A phenylalanine, set in a helix, is the lone aromatic residue in the patch we are looking at, which is otherwise a mix of aliphatic, polar and charged side chains. Our target is a PTS EIIA type-4 domain-containing protein from Bacillota.

Here is its sequence: MKYLLLVSHGGFAEGLKTSLAMFVGEKSERVLAIGLKDGESSTNFGKRFKESLSKFSTDDTFVVLGDIIGGSPLTTVCNLLAESGRADSLILGGMNLPLAINVVLQMDDLPAAKLAEIAITEGRNALKRMELTASDDDDEDEEI

And here is the antibody Fv we start from: VH: QITLKESGPTLVKPTQTLTLTCTFSGFSLSLLMLRASWIRQPPGKALEWLASIDYVDNKYYNPSLKSRLTVTKDTSKNQVVLTMTNMDPVDTATYYCARIYLFILDYWGQGTLVTVSS VL: DIQMTQSPSSLSTSVGDRVTITCRASQDIYKRLAWYQQKPGKAPKLLIYDATKLQSGVASRFSGSGSGTDFTFTISSLQPEDVATYFCQQYLSTPLTFGQGTKLEIK

The two are predicted to dock like this:
Amino acid sequence: MKYLLLVSHGGFAEGLKTSLAMFVGEKSERVLAIGLKDGESSTNFGKRFKESLSKFSTDDTFVVLGDIIGGSPLTTVCNLLAESGRADSLILGGMNLPLAINVVLQMDDLPAAKLAEIAITEGRNALKRMELTASDDDDEDEEI
Amino acid sequence: QITLKESGPTLVKPTQTLTLTCTFSGFSLSLLMLRASWIRQPPGKALEWLASIDYVDNKYYNPSLKSRLTVTKDTSKNQVVLTMTNMDPVDTATYYCARIYLFILDYWGQGTLVTVSS
Amino acid sequence: DIQMTQSPSSLSTSVGDRVTITCRASQDIYKRLAWYQQKPGKAPKLLIYDATKLQSGVASRFSGSGSGTDFTFTISSLQPEDVATYFCQQYLSTPLTFGQGTKLEIK
């Protein structure tokens, strides 16, 4: 079975999991979250992740979302996945809620490269400046 | 509960600009992962997607028609507006608005027939 | 652009018969395919999404199968109310594209 694994510094991964559950229904059961605690060593974090991973069969696969590429939580998880025979796991960083929604809803239906392309595009497109007042006034002031 | 209704002119002369409004009820245009879409169907022909606008105002256009199309959204009125310039008799079609939610075109308006004729 | 080729263009058959309609994509669309029913003078109605999943409120006699480029829509036992035109649609990428439709009639 394929799972979505959220990895972060602090409680961001768990928080994102709870938000994701509001949109994806039963697929939220396919979502796992682990965060590096304040003051926790990467060795101890790795032990916690390894214990969680041991509950899965060798047939289970993961798509990994991290908060920061190159951060200790994501690096530790990726190394342990590789050691477990999962070196080909899709890994994305800079996670946000639209990116996570796109991944969990489409990860069963799309290969890794296409999934990454679509999810990254949607995640980036969601990062916009919101204008509260500009459009109506501008239209009325212009000659048309 | 969920309804979409197209409104606008039913007869347009060649070269004129068509403006259609879609009014949505039963959900908000700010709903996460929502896109409002315009699709047309010429008599006896296949459906053709025209444009979409999403919950954060990204706009998507059919490349074959992009120079003629503008889509806008007014979230406070729960309305989406399509503008299509330089209308031609070949643009005679039923124009639908529709909802894409979580990638799926799940609700359609009843459609409005627009005839382009001298 | 992803082209959708649908066959047959029309089909005439009897109540109770099994109906099969096919749709081919010009490139791999995985399972990003929907099937619609359109009755004369009405808007399309979504029947099947993700190639195989039945939309809520749709009768169980409707089904879909396939992935990649080749897809099949089936009515297991045709009913009088199923007289309509049926369309496939890909939603992998923009522009969203539709099959030309299959007009289904009862003999």

All structures and binding outcomes here are computed predictions, not measurements. Numbering runs sequentially along each chain; I call antibody residues heavy or light, and any other residue is the target's. Each variant is built on the best design so far, the template.

We begin with heavy L32N and light R32Q. This variant's predicted binding falls far short of the template's. In the template, heavy Leu32 in CDR-H1 rests against Phe23 and Ile101, while light Arg32 in CDR-L1 hydrogen-bonds to Gln106. The variant cannot be placed reliably. A polar amide probably suits that hydrophobic patch poorly, though we cannot separate the swaps.

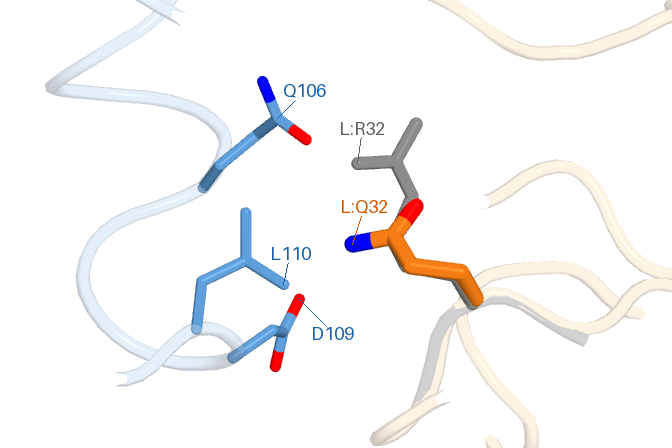
Light R32Q is shown near Gln106, Asp109 and Leu110, with the old side chain gray, the new one orange and target residues blue. Dashes in these pictures mark polar contacts in a single prediction; the discussion ignores those that don't recur across predictions.

Next come heavy L32I and light Y91R. Relative to the template, they make an about equivalent binder in the prediction. Heavy Ile32 keeps Phe23 but lets go of Ile101, suggesting that this contact is dispensable. Light position 91, in CDR-L3, has no lasting contact with the target as either residue.

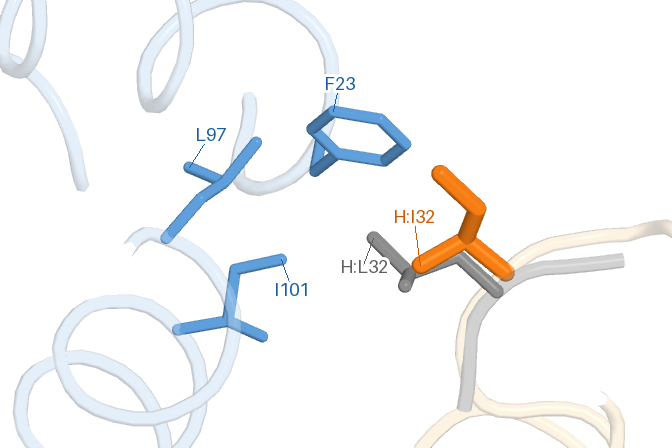
Heavy L32I is shown with Phe23, Leu97 and Ile101.

With heavy Y60D and light K31Q, predicted binding is down against the template. Heavy Tyr60 in CDR-H2 only grazes Asn125, and light Lys31 in CDR-L1 only grazes Asp109. Such faint contacts explain little, and the variant's position is uncertain. Adding an acid while removing a base may be unfavorable near the target's carboxylates.

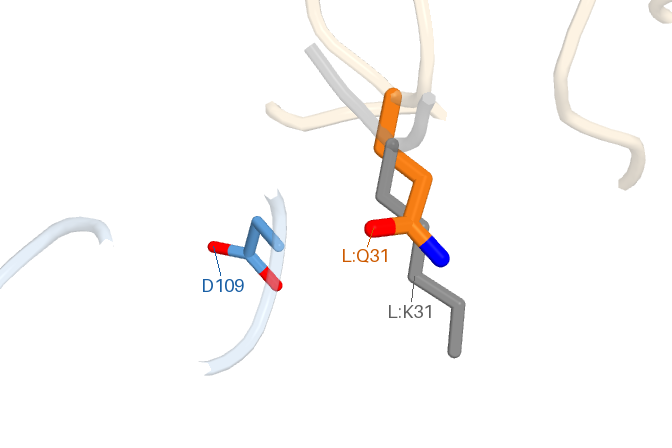
Light K31Q is shown beside Asp109.

Now take heavy D57F with light K31Y. The modelled complex holds about as tightly as the template's. Heavy Asp57 in CDR-H2 has a backbone hydrogen bond to Lys128, whereas the phenylalanine merely brushes Lys128 and Asp138. Meanwhile light Tyr31 settles against Asp109. A loss and a gain may cancel, and we keep the starting design.

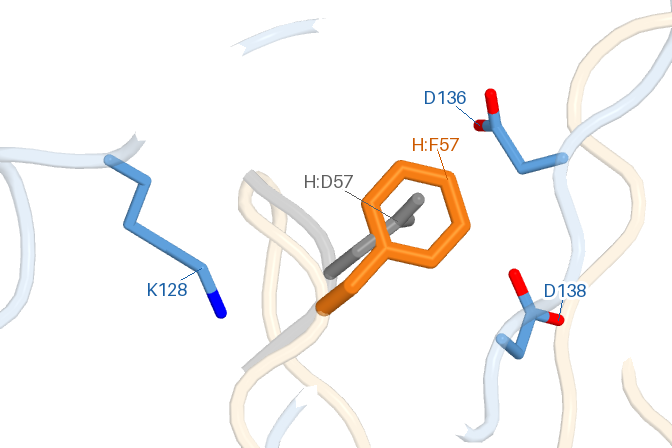
Heavy D57F is shown with Lys128, Asp136 and Asp138.

The variant with heavy F103L and light R32Q is predicted to outperform the template. In CDR-H3, heavy Phe103 lies against Asn102, Leu105 and Gln106; leucine keeps the latter two. Light Gln32 preserves the hydrogen bond to Gln106 and adds packing against Leu110. Smaller side chains may fit this stretch of the target more comfortably. Both swaps go forward.

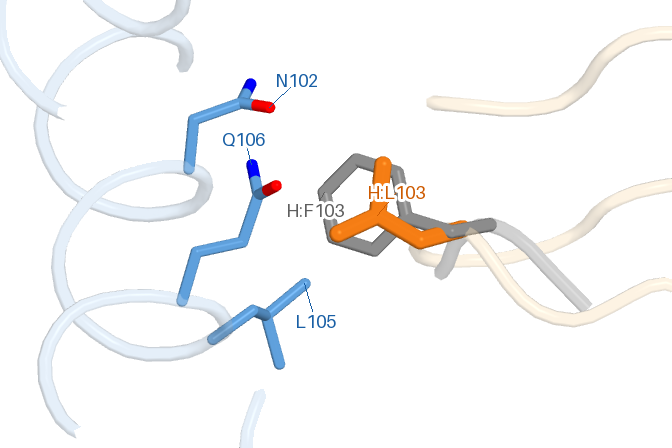
Heavy F103L is shown with target Asn102, Leu105 and Gln106.

Relative to this new template, light Q32R and light K53F give a binder expected to be roughly equivalent. The restored arginine bonds to Gln106 and trades Leu110 packing for a salt bridge with Asp109. Replacing light Lys53 in CDR-L2 removes a positive charge near Lys27, and heavy Leu32 picks up Leu97 and Ile101. These attractive contacts bring no net gain, so the template stays. The tie hints that heavy F103L mattered more in the previous pair.

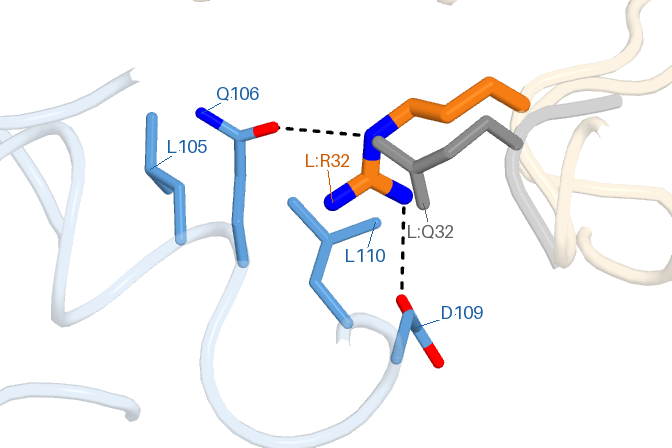
Light Q32R is shown with target Leu105, Gln106, Asp109 and Leu110.

Put in light Y30V and light Q32S, and computed binding is sharply down. The template's light Tyr30, in CDR-L1, spreads across Leu110, Pro111 and Lys114, while light Gln32 reaches Gln106 and Leu110. No dependable complex emerges for the variant, but valine and serine are plausibly too short to cover that ground.

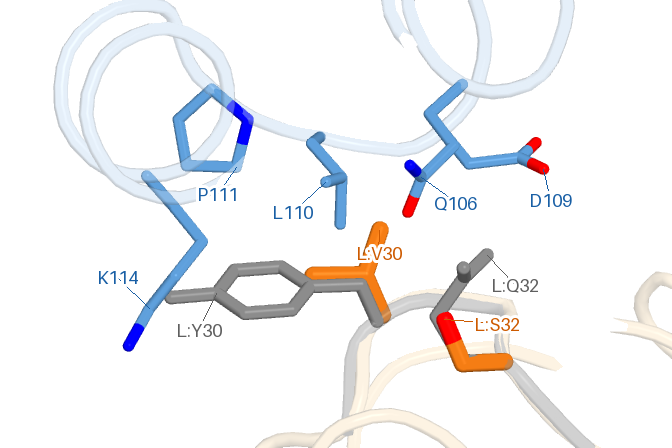
Light Y30V and Q32S are laid onto the earlier design's pose, beside Gln106, Asp109, Leu110, Pro111 and Lys114.

With heavy N58T and heavy Y101L, the complex is predicted to hold less tightly than the template's. Heavy Asn58 in CDR-H2 hydrogen-bonds to both Lys128 and the backbone of Asn125; threonine keeps only Lys128. In CDR-H3, leucine loses the faint touch of heavy Tyr101 on Phe23. Heavy Leu32 gains Leu97 and Ile101, apparently without compensating. The amide's ability to bridge two partners may be what is missing.

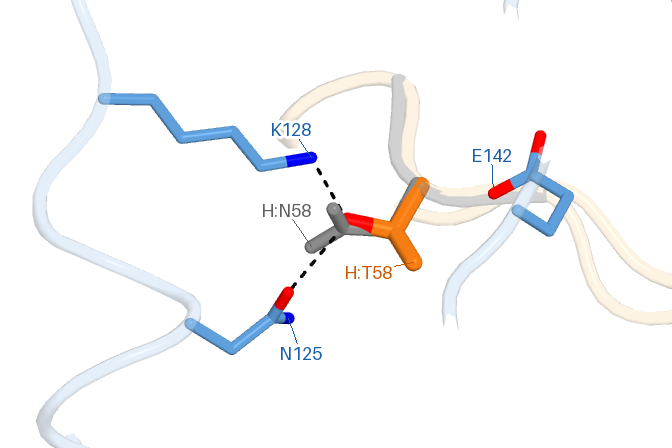
Heavy N58T is shown with Asn125, Lys128 and Glu142, the old binder laid onto the new pose.

The light Y30Q and light K53Y variant underperforms the template by a wide margin in predicted binding. It has no trustworthy placement, so we reason from the old contacts. Removing the charge near Lys27 seems harmless, which points suspicion at glutamine, a poor substitute for a ring lying over Leu110 and Pro111.

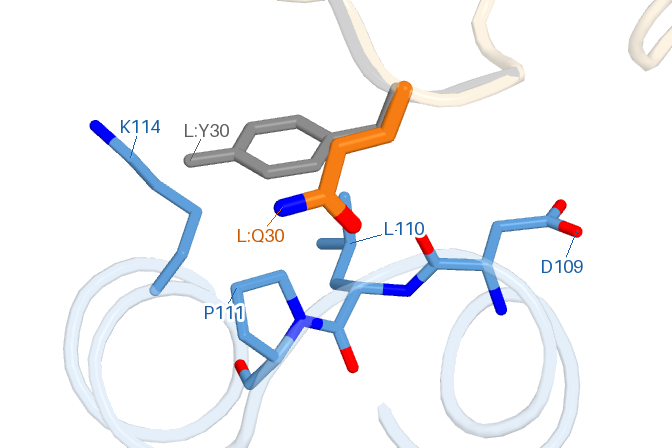
Light Y30Q is laid onto the earlier design's pose, beside Asp109, Leu110, Pro111 and Lys114.

Relative to the template, heavy L32A and heavy L105M make a better predicted binder. Heavy Ala32 contacts Phe23 as the leucine did, so a methyl group appears sufficient. Heavy position 105, in CDR-H3, makes no stable target contact before or after. The contacts don't explain the gain or say which swap supplies it. Both join the template.

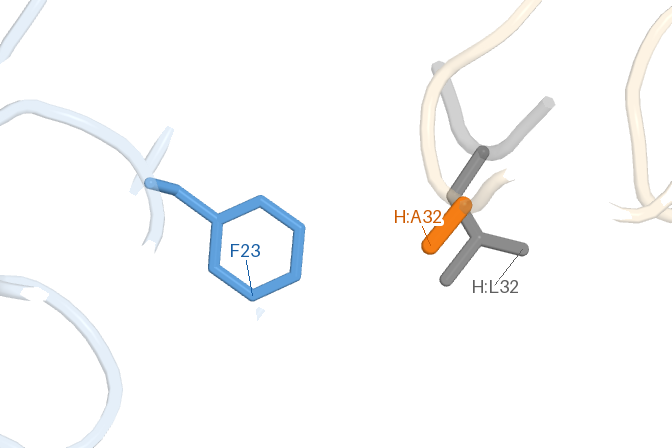
Heavy L32A is shown beside Phe23.

With heavy M33L and heavy L103S, modelled binding drops far below the template's. Heavy Met33 in CDR-H1 nestles among Phe23, Pro98 and Ile101, and heavy Leu103 covers target Leu105 and Gln106. The variant finds no convincing orientation. I infer that branched leucine may fit poorly where flexible methionine sits, while serine gives up hydrophobic surface.

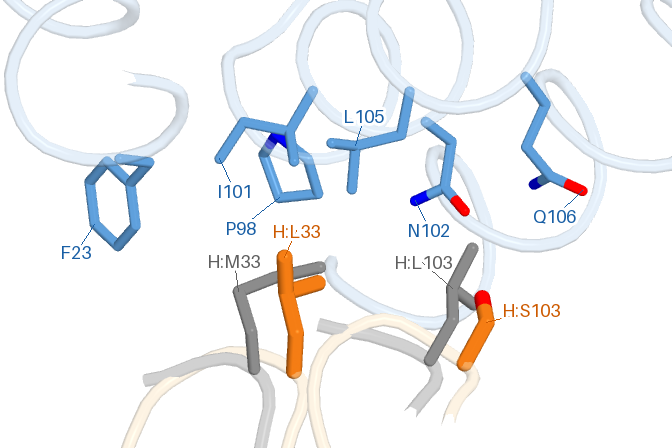
Heavy M33L and L103S are shown with target Phe23, Pro98, Ile101, Asn102, Leu105 and Gln106.

Then we have heavy M33W with heavy R35H. This complex is expected to be much less tight than the template's. Again the new contacts cannot be read with confidence. Tryptophan may overfill the methionine's niche, and histidine, shorter and mostly neutral, is unlikely to reproduce the salt bridge from heavy Arg35 in CDR-H1 to Glu122.

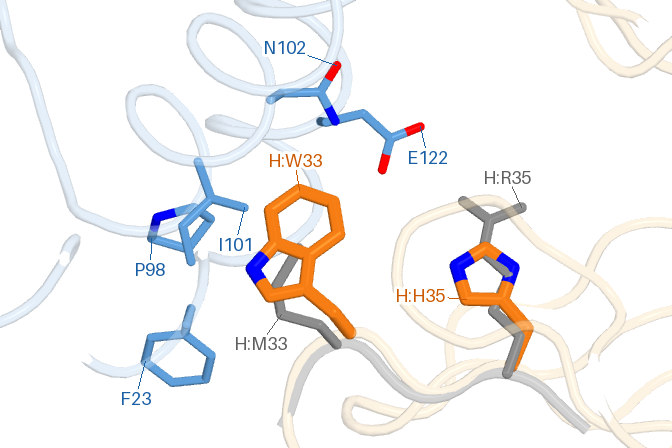
Heavy M33W and R35H are shown with Phe23, Pro98, Ile101, Asn102 and Glu122.

The heavy Y55W and light D50R variant outperforms the template in predicted binding. Heavy Tyr55 in CDR-H2 just skims Pro98 and Ala126, whereas the larger tryptophan sits against Ala126. In CDR-L2, light Asp50 faces the like-charged Asp109, and arginine turns that into a salt bridge. The arginine does approach Lys27, though light Lys53 is no longer close to it. Packing and charge pairing could both contribute, and we carry both swaps forward.

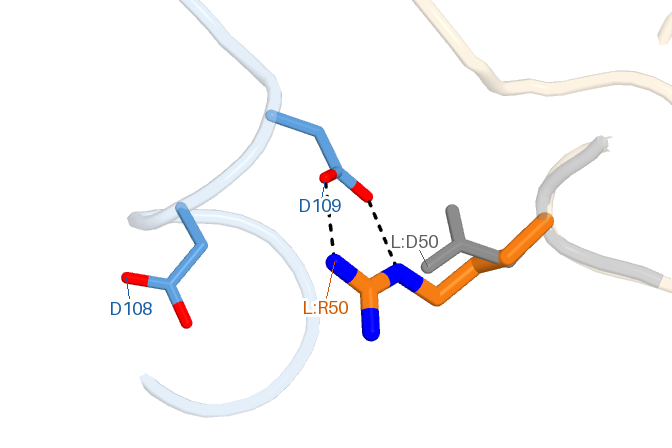
Light D50R is shown with Asp108 and Asp109.

Relative to that template, heavy Y60F and heavy L103F make a far poorer binder in the prediction. Without its hydroxyl, heavy position 60 loses its slight touch on Asn125. Heavy Phe103 regains Asn102 while keeping target Leu105 and Gln106, so touching more residues need not help. The direction fits a preference for leucine there, but the contacts don't account for the size of the drop.

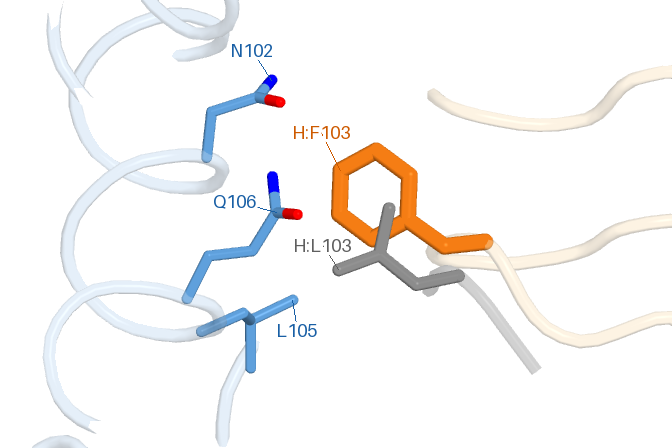
Heavy L103F is shown with target Asn102, Leu105 and Gln106.

With heavy Y60L and light Y30L, computed binding is steeply down against the template. Heavy Leu60 has no steady hold on the target. Light Leu30 still meets Leu110 and Pro111, but its neighbors change: light Lys31 leaves Asp109, and light Gln32 abandons Gln106 and Leu110 to hydrogen-bond with Asp109. Perhaps the ring of light Tyr30 helps seat the whole loop.

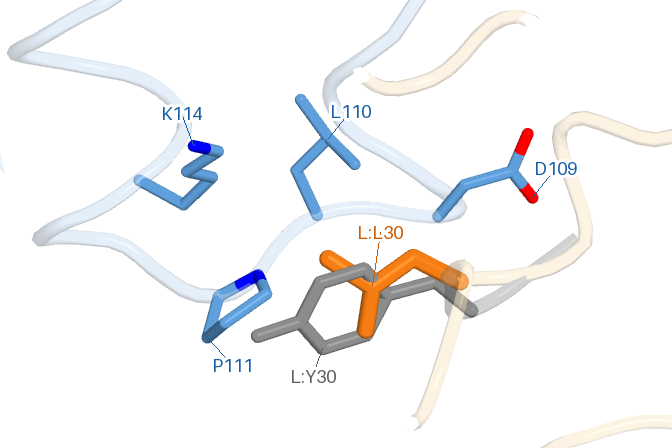
Light Y30L is shown with Asp109, Leu110, Pro111 and Lys114.

For heavy L102M with light Y30M, the modelled complex is far less tight than the template's. In CDR-H3, heavy Met102 keeps the leucine's contact with target Leu105 and adds Phe23 and Ile101, while heavy Met33 loses Phe23. Light Met30 retains Leu110 and Pro111 and adds Lys114. The heavy methionines may compete for Phe23, or a flexible chain may poorly replace the flat tyrosine ring.

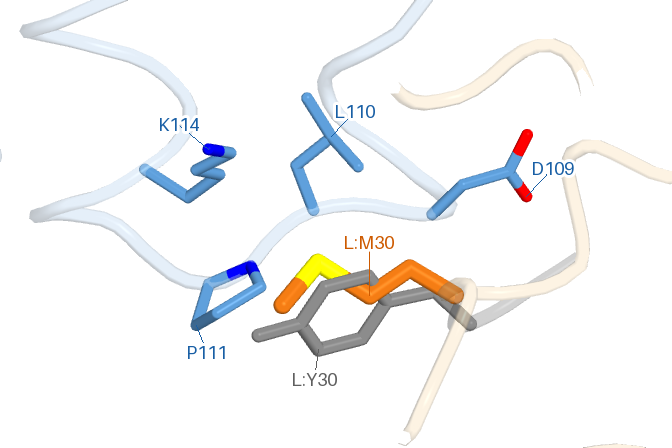
Light Y30M is shown with Asp109, Leu110, Pro111 and Lys114.

The best design overall thus carries heavy L32A, Y55W, F103L and L105M, with light R32Q and D50R. It is predicted to bind far better than the start, through a confidently modelled interface.

Here is its sequence: VH: QITLKESGPTLVKPTQTLTLTCTFSGFSLSLAMLRASWIRQPPGKALEWLASIDWVDNKYYNPSLKSRLTVTKDTSKNQVVLTMTNMDPVDTATYYCARIYLLIMDYWGQGTLVTVSS VL: DIQMTQSPSSLSTSVGDRVTITCRASQDIYKQLAWYQQKPGKAPKLLIYRATKLQSGVASRFSGSGSGTDFTFTISSLQPEDVATYFCQQYLSTPLTFGQGTKLEIK

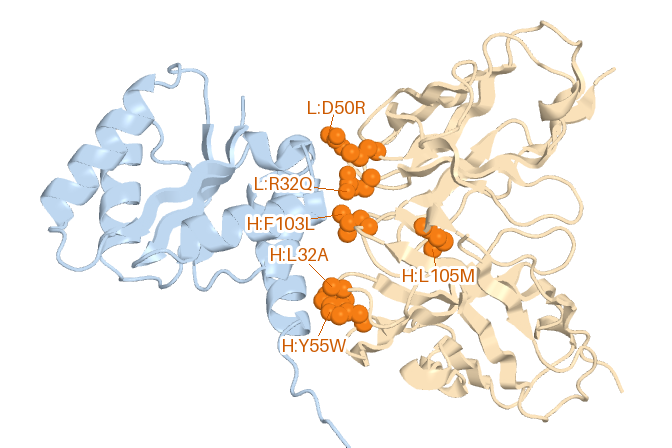
The whole final complex shows the target in pale blue and the binder in pale orange, with side chains that differ from the start as orange spheres.

So what does this target want? Since the swaps come in pairs, each preference is an inference. Around Phe23, Pro98 and Ile101, the predictions favor methionine at heavy 33 and a nonpolar residue at heavy 32, where alanine is enough. Against target Leu105 they favor leucines at heavy 102 and 103, and they favor aromatic rings at light Tyr30, over Leu110 and Pro111, and at heavy Trp55, over Ala126.

Among polar contacts, they favor arginines at heavy 35 and light 50 to pair with Glu122 and Asp109, asparagine at heavy 58 to bridge Asn125 and Lys128, and a long hydrogen-bonding side chain at light 32 for Gln106. They argue against putting small polar residues at the hydrophobic contacts, and against replacing light Tyr30, heavy Met33 or even the lightly engaged heavy Tyr60, because every variant that does so is predicted to bind more weakly.